The target is a YCII-related domain-containing protein from Curtobacterium.

Target sequence: MQFLLNVIDDGQSQVAGRTASATQTESDAVDRFNATLGDAVVFAAGVSAPADATVVDGRGGQESHTSGPASNTPGYVAGFWVLELADAETALRTATEASAACNRRIELRPIL

Starting binder sequence: MSLDALRRDLPAFLRELRRELKRAGGRVEIIIRDDAGNEYTLKAVLTPTGFVNLKVFDRRGEQIVWVYFKVEEQ

Computed backbone of the complex, before any changes:
């Protein structure tokens, strides 16, 4: 089964005066966590800040481009994992470890 | 290697980086630039399981790129 783990930054980088990236401690913890995943990782990456976002809407034959994130909430996606894991129980444990490693909330979602 | 080359053609960039990682014993740390001349630190590791762990840091030490994936080589 495949799962998406979205890394949620709740604004803590901005409050700490950072530009939205991991601290060195967080980066090292993520490296250690990634090592435990072995071949379960399909792909993982950090993503740019919400200020870099463009919302595109082409429904109904119209086209709009809006700067900024799609939702106006303090939490935003700062990165993700796509993982191949045995089941939802394993995915929940893995997401818990990911959350501890990156010092951020994880939104765990099965891929359909 | 440059930051803009990474953005233009990531697969080609990563193939070259993987060759450099093997030649350098599995770890690379270099200065790269964007088209504007800003300097960044690229750090990359080839893991024992064959993954590339690629990071780029700006001059303030902020991690602005992270990519983690397995690269197969002929």
């Amino acid at each position: 089964m495949q799962f998406l783990l979205n890394v949620i930054d709740d604004g803590q980088s901005q409050v700490a005066g950072r530009t939205a990236s991991a601290t060195q401690t967080e980066s090292d913890a993520v490296d250690r966590f990634n090592a435990t995943l072995g071949d379960a990782v399909v792909f993982a990456a950090g993503v740019s800040a919400p200020a870099d976002a463009t919302v595109v809407d082409g429904r109904g034959g119209q086209e709009s481009h809006t700067s900024g994130p799609a939702s106006n909430t303090p939490g935003y996606v700062a990165g993700f994992w796509v993982l191949e894991l045995a089941d939802a129980e394993t995915a929940l444990r893995t997401a818990t470890e990911a959350s501890a490693a990156c010092n951020r909330r994880i939104e765990l979602r099965p891929i359909l | 290697m440059s930051l803009d080359a990474l953005r233009r053609d990531l697969p080609a960039f990563l193939r070259e980086l993987r060759r450099e990682l093997k030649r350098a014993g599995g770890r690379v740390e270099i200065i790269i630039r964007d088209d504007a001349g800003n300097e960044y630190t690229l750090k990359a590791v080839l893991t024992p399981t064959g993954f590339v762990n690629l990071k780029v840091f700006d001059r303030r030490g902020e991690q602005i790129v992270w990519v983690y994936f397995k690269v197969e080589e002929q």

All structures and effects described here are computed predictions, and none has been measured in the laboratory.

## Candidate 1: Asn53→Met

The starting binder serves as the first reference. Its Asn53, on strand 3, hydrogen-bonds to target Asp31 and is replaced here by methionine. Predicted affinity is much lower, and the binder can no longer be placed reliably on the target. A likely reason is that methionine offers the carboxylate no hydrogen-bond donor.

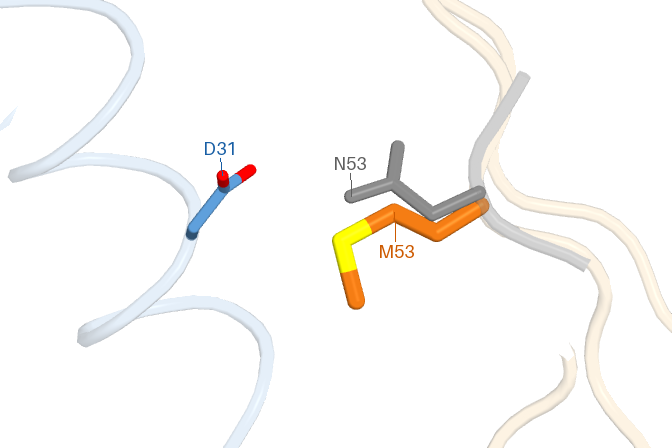
Binder Asn53→Met beside target Asp31, with the old side chain in gray, the new one in orange and the target in blue. In every panel, a dashed line is a polar contact in that particular model; the discussion ignores those that don't recur across predictions.

## Candidate 2: Glu62→Asn, Trp66→Tyr, Tyr68→Gln

Binder loop residue Glu62 forms a salt bridge with target Arg18 and a hydrogen bond with Ser21. On binder strand 4, Trp66 rests against target Val30, Ala44, Ala45 and Trp81, and Tyr68 against target Asn34, Val41 and Ala44. Replacing all three gives much lower predicted affinity, with no dependable binding geometry. Losing a charge and much aromatic surface could explain this, but the effects cannot be separated.

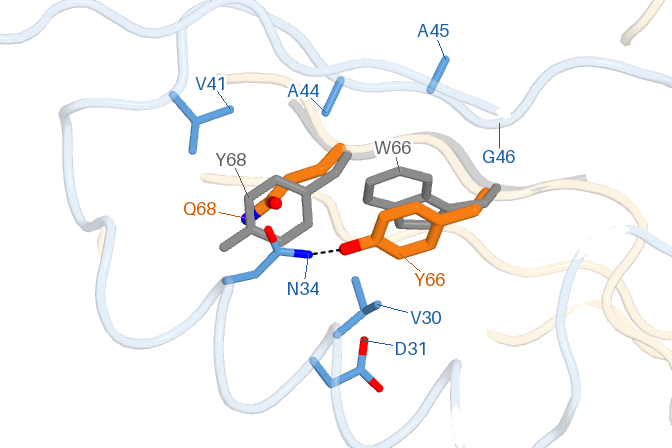
Binder Trp66→Tyr and Tyr68→Gln, with target residues including Val30, Asn34, Val41 and Ala44.

## Candidate 3: Phe57→Tyr

Phe57, on binder strand 3, only grazes target Gln24. With tyrosine here, predicted affinity is higher, and this candidate becomes the reference. The new side chain lightly touches target Gln24 and Ser27, while binder Glu62 gains contact with target Thr19. A hydroxyl may suit these polar surroundings, although such light contacts do not fully explain the gain.

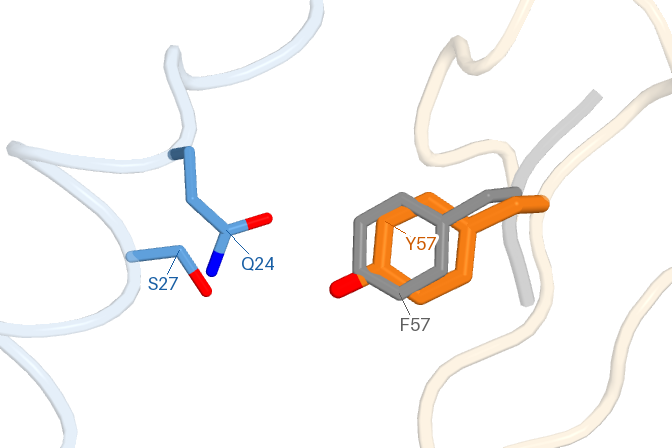
Binder Phe57→Tyr near target Gln24 and Ser27.

## Candidate 4: Phe51→Ile

The ring of Phe51, on binder strand 3, lies against the target loop at Gly38, Asp39 and Val41. Isoleucine makes predicted affinity much lower. It barely reaches target Gly38, and although binder Tyr68 gains a hydrogen bond to the target backbone at Asn34, binder Glu62 loses one at Thr19. The shorter, branched side chain seems unable to cover the loop as a ring does.

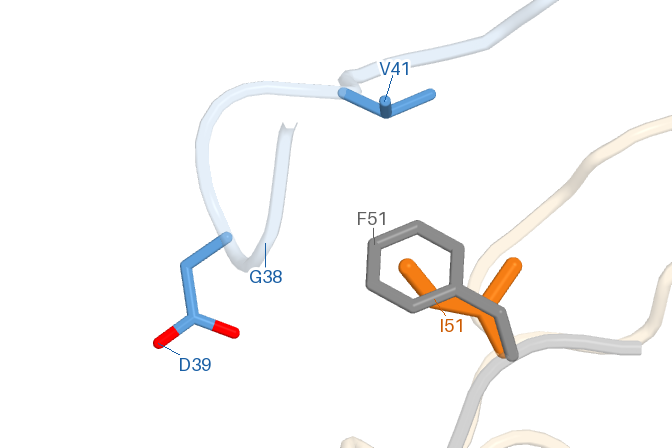
Binder Phe51→Ile beside target Gly38, Asp39 and Val41.

## Candidate 5: Phe51→Met, Asn53→His, Tyr68→Val

In the reference, Phe51 covers the target loop around Asp39, Asn53 bonds to target Asp31, and Tyr68 contacts target Asn34 and Val41. The combined replacements have much lower predicted affinity. Met51 retains only target Val41, His53 meets target Asn34 instead of Asp31, and Val68 touches target Val41 and Ala44, keeping the backbone bond to the latter. The salt bridge from binder Lys70 to target Asp39 also disappears. Several losses probably add up.

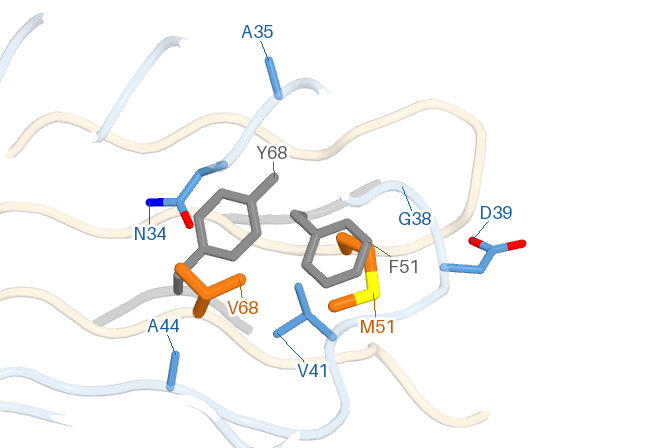
Binder Tyr68→Val and Phe51→Met, with target residues including Asn34, Asp39, Val41 and Ala44.

## Candidate 6: Tyr68→Glu

Besides its side-chain contacts with target Asn34 and Val41, binder Tyr68 pairs its backbone with that of target Ala44. Predicted affinity is much lower with glutamate, and the modelled placement becomes uncertain. Glutamate has the same backbone groups, so the likely cause is the exchange of a broad ring for a charge on a partly nonpolar surface.

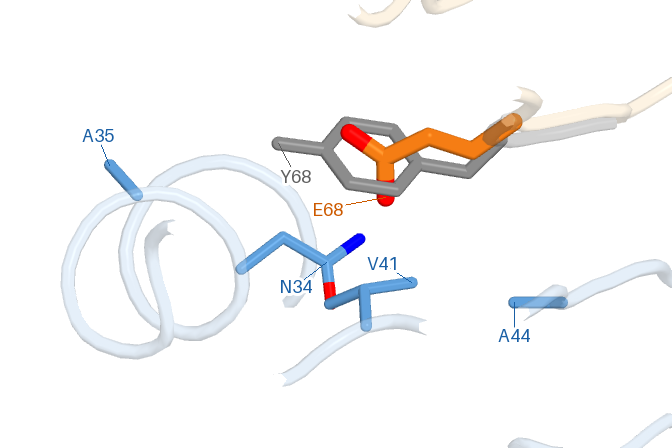
Binder Tyr68→Glu among target Asn34, Ala35, Val41 and Ala44.

## Candidate 7: Phe69→Ala

Phe69, on binder strand 4, leans on target Phe43. Trimming it to alanine gives higher predicted affinity, and the replacement joins Tyr57 in the reference. Ala69 still touches target Phe43, which now also meets Leu10 from binder helix 2. Binder Glu62 gains a hydrogen bond to the backbone of target Ala20. Removing the ring may let the helix settle closer to the target.

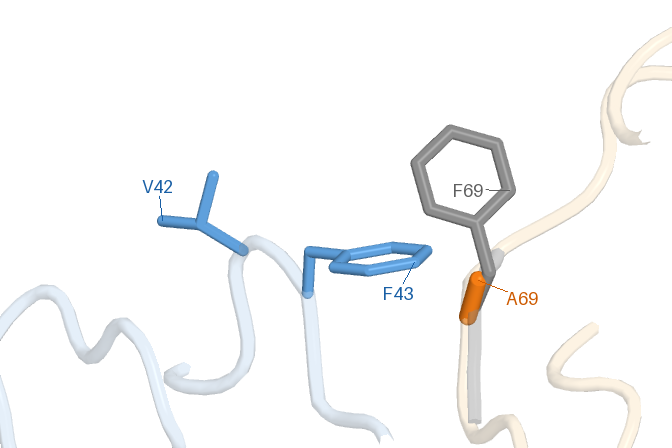
Binder Phe69→Ala next to target Val42 and Phe43.

## Candidate 8: Lys70→Gln

Binder Lys70, in the loop after strand 4, forms a salt bridge with target Asp39. The glutamine candidate has lower predicted affinity. Gln70 makes only faint contact with that aspartate, and binder Phe51 loses touch with target Gly38. The charge pair probably helps hold this end of the binder against the target loop.

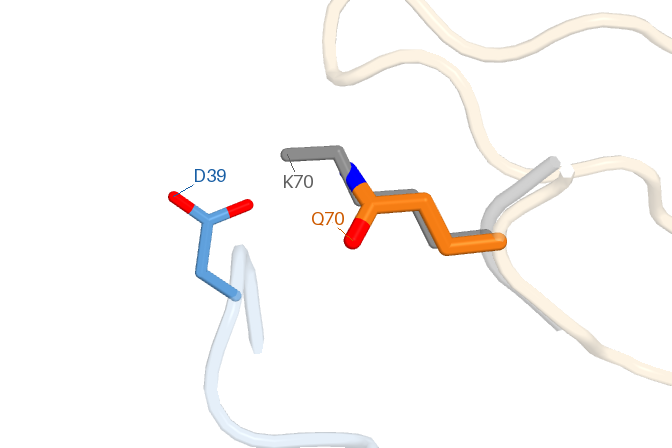
Binder Lys70→Gln beside target Asp39.

## Candidate 9: Gln63→Arg

Binder loop residue Gln63 hydrogen-bonds to target Ser27. With arginine, predicted affinity is essentially unchanged, so the reference keeps glutamine. Arg63 lacks the hydrogen bond and merely brushes target Ser21, Ala22 and Ser27. The bond therefore seems to contribute little, as is common where water can substitute for a polar partner.

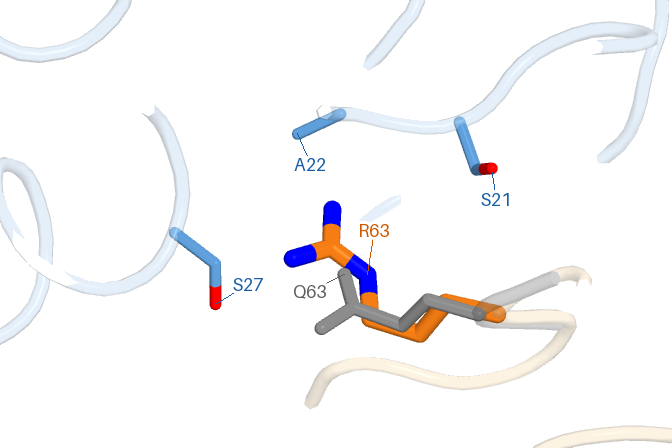
Binder Gln63→Arg near target Ser21, Ala22 and Ser27.

## Candidate 10: Lys55→Tyr, Tyr57→Thr, Glu62→Asn

On binder strand 3, Lys55 hydrogen-bonds to target Ser27 and forms a salt bridge with Asp31, while Tyr57 skims target Gln24 and Ser27. Binder Glu62 engages the target loop from Arg18 to Ser21. Together, the replacements give lower predicted affinity. Tyr55 lies against target Ser27 and Asp31, hydrogen-bonding to the latter, but Thr57 has no lasting contact and Asn62 scarcely reaches the loop. The lost salt bridge and loop bonds are plausible causes, though none is isolated.

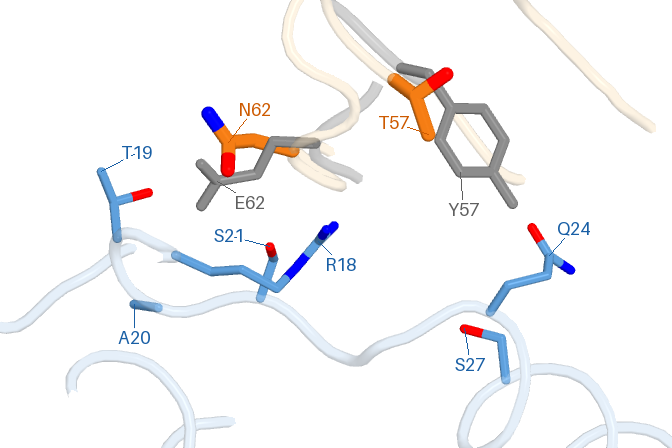
Binder Glu62→Asn and Tyr57→Thr, with target Arg18 through Ser21, Gln24 and Ser27.

## Candidate 11: Asn53→Asp

Aspartate has nearly the shape of binder Asn53, the hydrogen-bond partner of target Asp31. Predicted affinity comes out lower. Two negative charges now sit close together, and binder Lys55 and Gln63 both lose their bonds to target Ser27. Repulsion probably unsettles the area. Taken with the methionine result, this suggests that position 53 needs a hydrogen-bond donor.

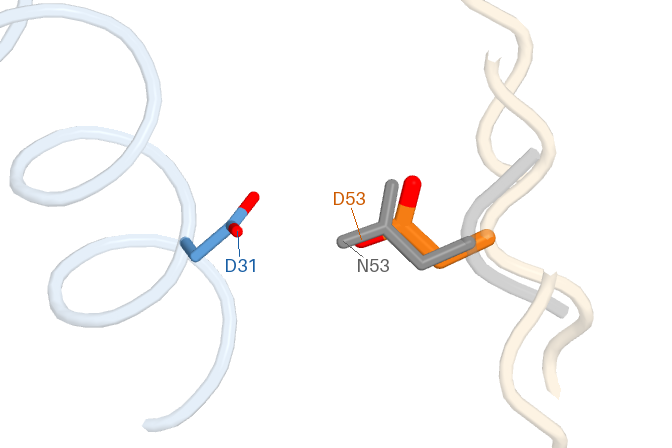
Binder Asn53→Asp beside target Asp31.

## Candidate 12: Gln63→Arg, Ala69→Pro, Val71→Ile

In the reference, Gln63 bonds to target Ser27, Ala69 touches target Phe43, and loop residue Val71 has no persistent target contact. Predicted affinity is much lower for this combination. Pro69 still meets target Phe43, but binder Leu10 no longer does, and binder Phe51 loses target Gly38 and Asp39. Arg63 makes only light contacts and Ile71 no steady ones. Since Gln63→Arg alone is neutral, suspicion falls on proline, which tends to distort strands, although Ile71 may contribute.

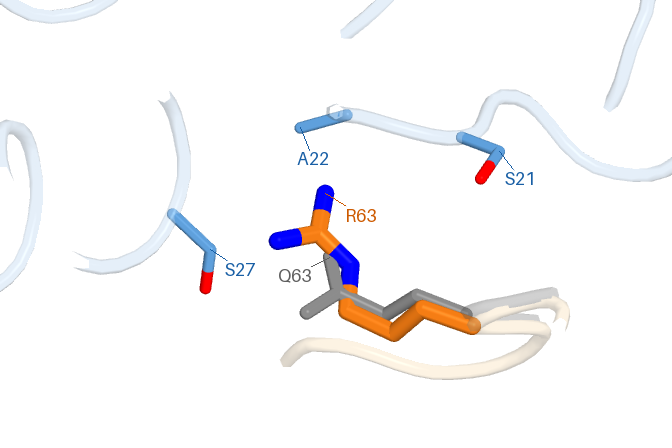
Binder Gln63→Arg with target Ser21, Ala22 and Ser27.

## Candidate 13: Glu29→Arg, Phe51→Tyr, Val52→Ile

Binder Phe51 lies on target Gly38, Asp39 and Val41, whereas Glu29 on binder strand 1 and Val52 on strand 3 make no sustained target contact. The three replacements yield higher predicted affinity, and all enter the reference. Tyr51 stays against target Asp39 and Val41 and adds hydrogen bonds to their backbone. Binder Thr49 picks up target Gly38, while binder Gln63 loses its bond to target Ser27. The new hydroxyl is the likeliest source of the gain, but Arg29 and Ile52, still without steady contacts, could act indirectly.

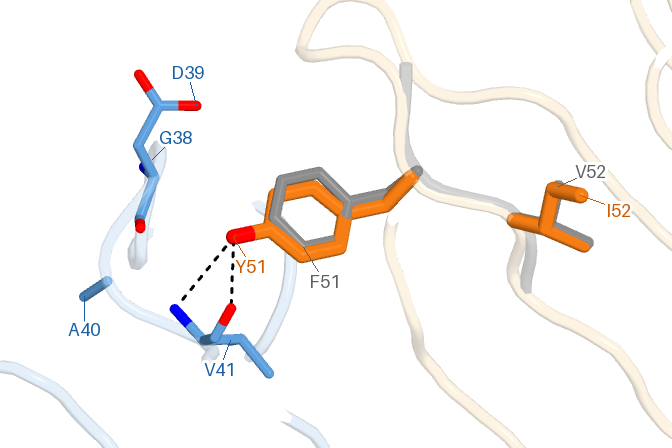
Binder Phe51→Tyr and Val52→Ile, with target Gly38 through Val41.

## Candidate 14: Trp66→Gln

Binder Trp66 covers target Val30, Ala44, Ala45 and Trp81, and its backbone pairs with target Gly46. Glutamine leaves predicted affinity lower. The backbone bond survives, but the side-chain packing is gone. A smaller, polar amide appears to be a poor substitute for the indole ring on this hydrophobic patch.

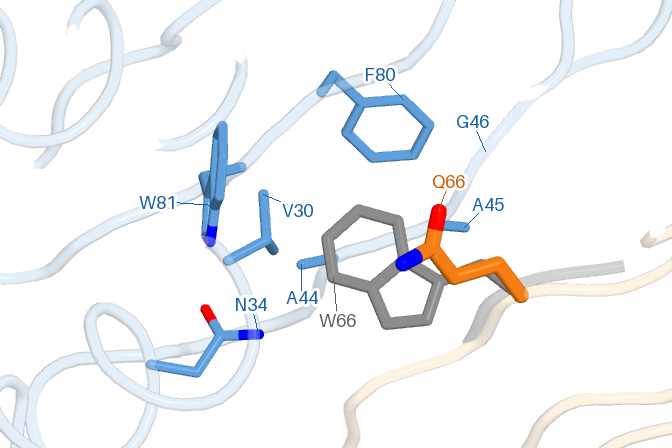
Binder Trp66→Gln, with target residues including Val30, Ala44, Ala45, Gly46 and Trp81.

## Candidate 15: Gln63→Asn

In the present reference, Gln63 only brushes target Ser21 and Ser27. Shortening it to asparagine leaves predicted affinity about the same, and the replacement is not retained. Asn63 grazes target Ser21, while binder Glu62 trades a bond to target Thr19 for one to the Ser21 backbone. As with arginine, the side chain at position 63 seems to matter little.

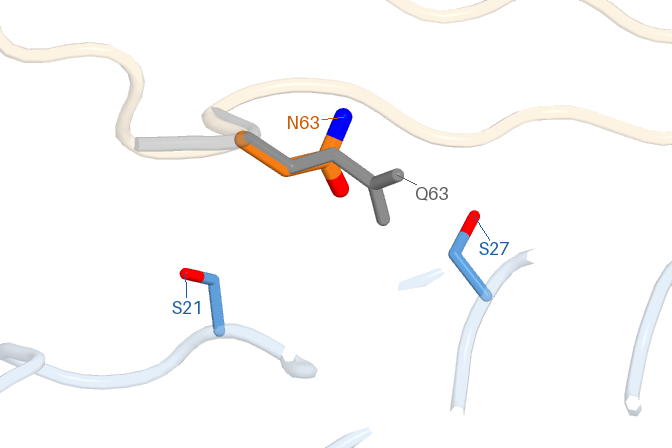
Binder Gln63→Asn near target Ser21 and Ser27.

## Candidate 16: Tyr51→Thr

Binder Tyr51 both rests on target Asp39 and Val41 and bonds to their backbone. Predicted affinity is lower with threonine, which makes only glancing contact with target Gly38 and Val41. Its hydroxyl presumably sits too near the binder backbone to reach the same partners. Like isoleucine, it points to a need for the length and breadth of a ring.

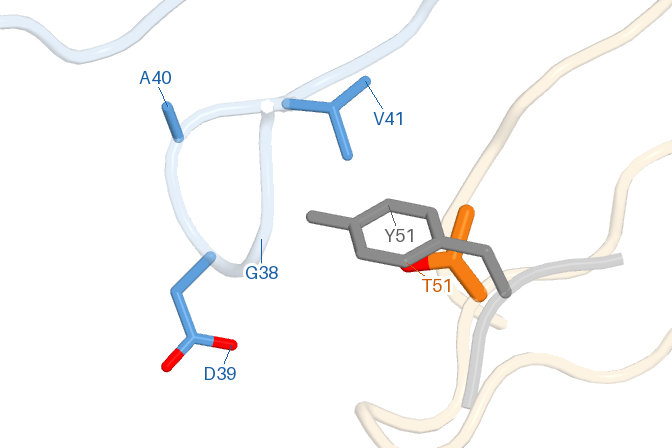
Binder Tyr51→Thr beside target Gly38 through Val41.

## Candidate 17: Lys55→Phe

Binder Lys55 supplies a hydrogen bond to target Ser27 and a salt bridge to Asp31. With phenylalanine, predicted affinity is much lower, and no trustworthy arrangement of the complex emerges. Its ring can form neither interaction. Tyrosine at this position still bonds to target Asp31, which may explain the milder loss in candidate 10 despite the accompanying replacements.

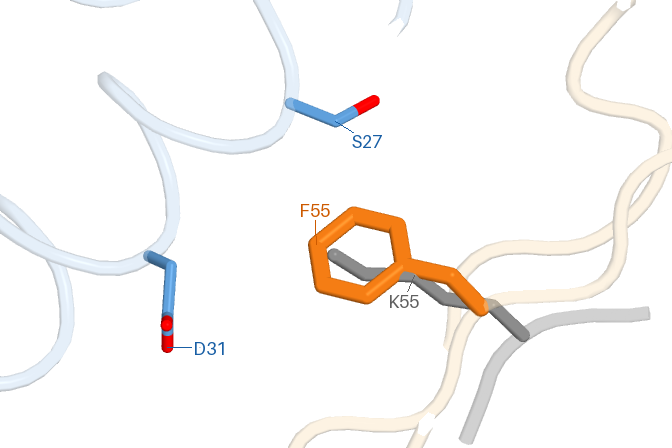
Binder Lys55→Phe beside target Ser27 and Asp31.

## Candidate 18: Thr49→Glu, Arg60→Lys, Glu62→Asp

All three positions lie in binder loops. Thr49 contacts target Gly38, Arg60 grazes target Thr19, and Glu62 lies along target Arg18 to Ser21, hydrogen-bonding to Thr19, Ala20 and Ser21. Predicted affinity shows no clear change, and the reference stands. Glu49 keeps the Gly38 contact, Lys60 has no steady partner, and Asp62 exchanges the hydrogen bonds for a salt bridge with target Arg18. That charge pair may offset the losses.

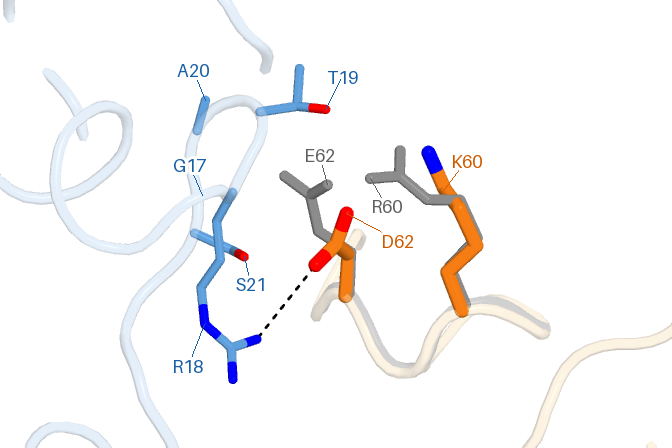
Binder Glu62→Asp and Arg60→Lys, with target Gly17 through Ser21.

## The resulting design

The best design overall is candidate 13, whose predicted affinity is much higher than that of the start and whose interface is modelled with confidence. It carries Glu29→Arg, Phe51→Tyr, Val52→Ile, Phe57→Tyr and Phe69→Ala.

Final binder sequence: MSLDALRRDLPAFLRELRRELKRAGGRVRIIIRDDAGNEYTLKAVLTPTGYINLKVYDRRGEQIVWVYAKVEEQ

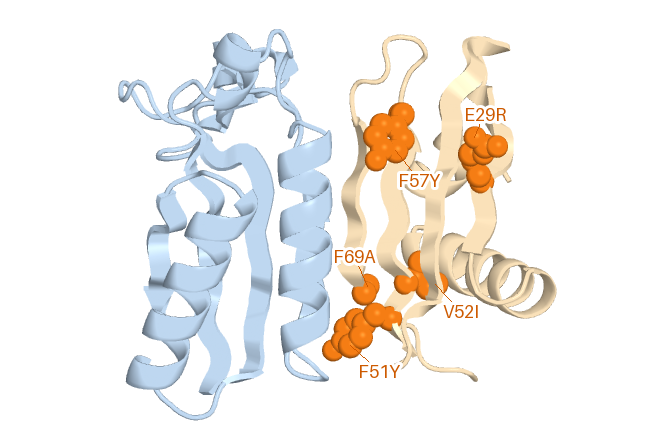
The final complex, with the target in pale blue, the binder in pale orange and side chains that differ from the start as orange spheres.

The predictions favor a binder whose strand 4 pairs with the target backbone at Ala44 and Gly46 and presents large aromatic side chains: Trp66 for the target's hydrophobic patch around Val30 and Trp81, and Tyr68 for target Asn34 and Val41. Binder position 69, facing target Phe43, does better with alanine than with phenylalanine. At binder position 51 they favor a ring, with tyrosine also able to bond to the target loop's backbone, and at position 57 tyrosine over phenylalanine.

Around this core, the predictions favor complementary polar groups: binder Asn53 and Lys55 for target Asp31, and binder Lys70 for target Asp39. An acidic residue at binder position 62 appears to suit the target's Arg18 loop, though it is only varied in combinations, and position 63 is tolerant. The predictions argue against giving up the rings at binder positions 51, 66 and 68, facing target Asp31 with nonpolar or acidic side chains, removing the charge at position 70 and, probably, placing proline in the pairing strand.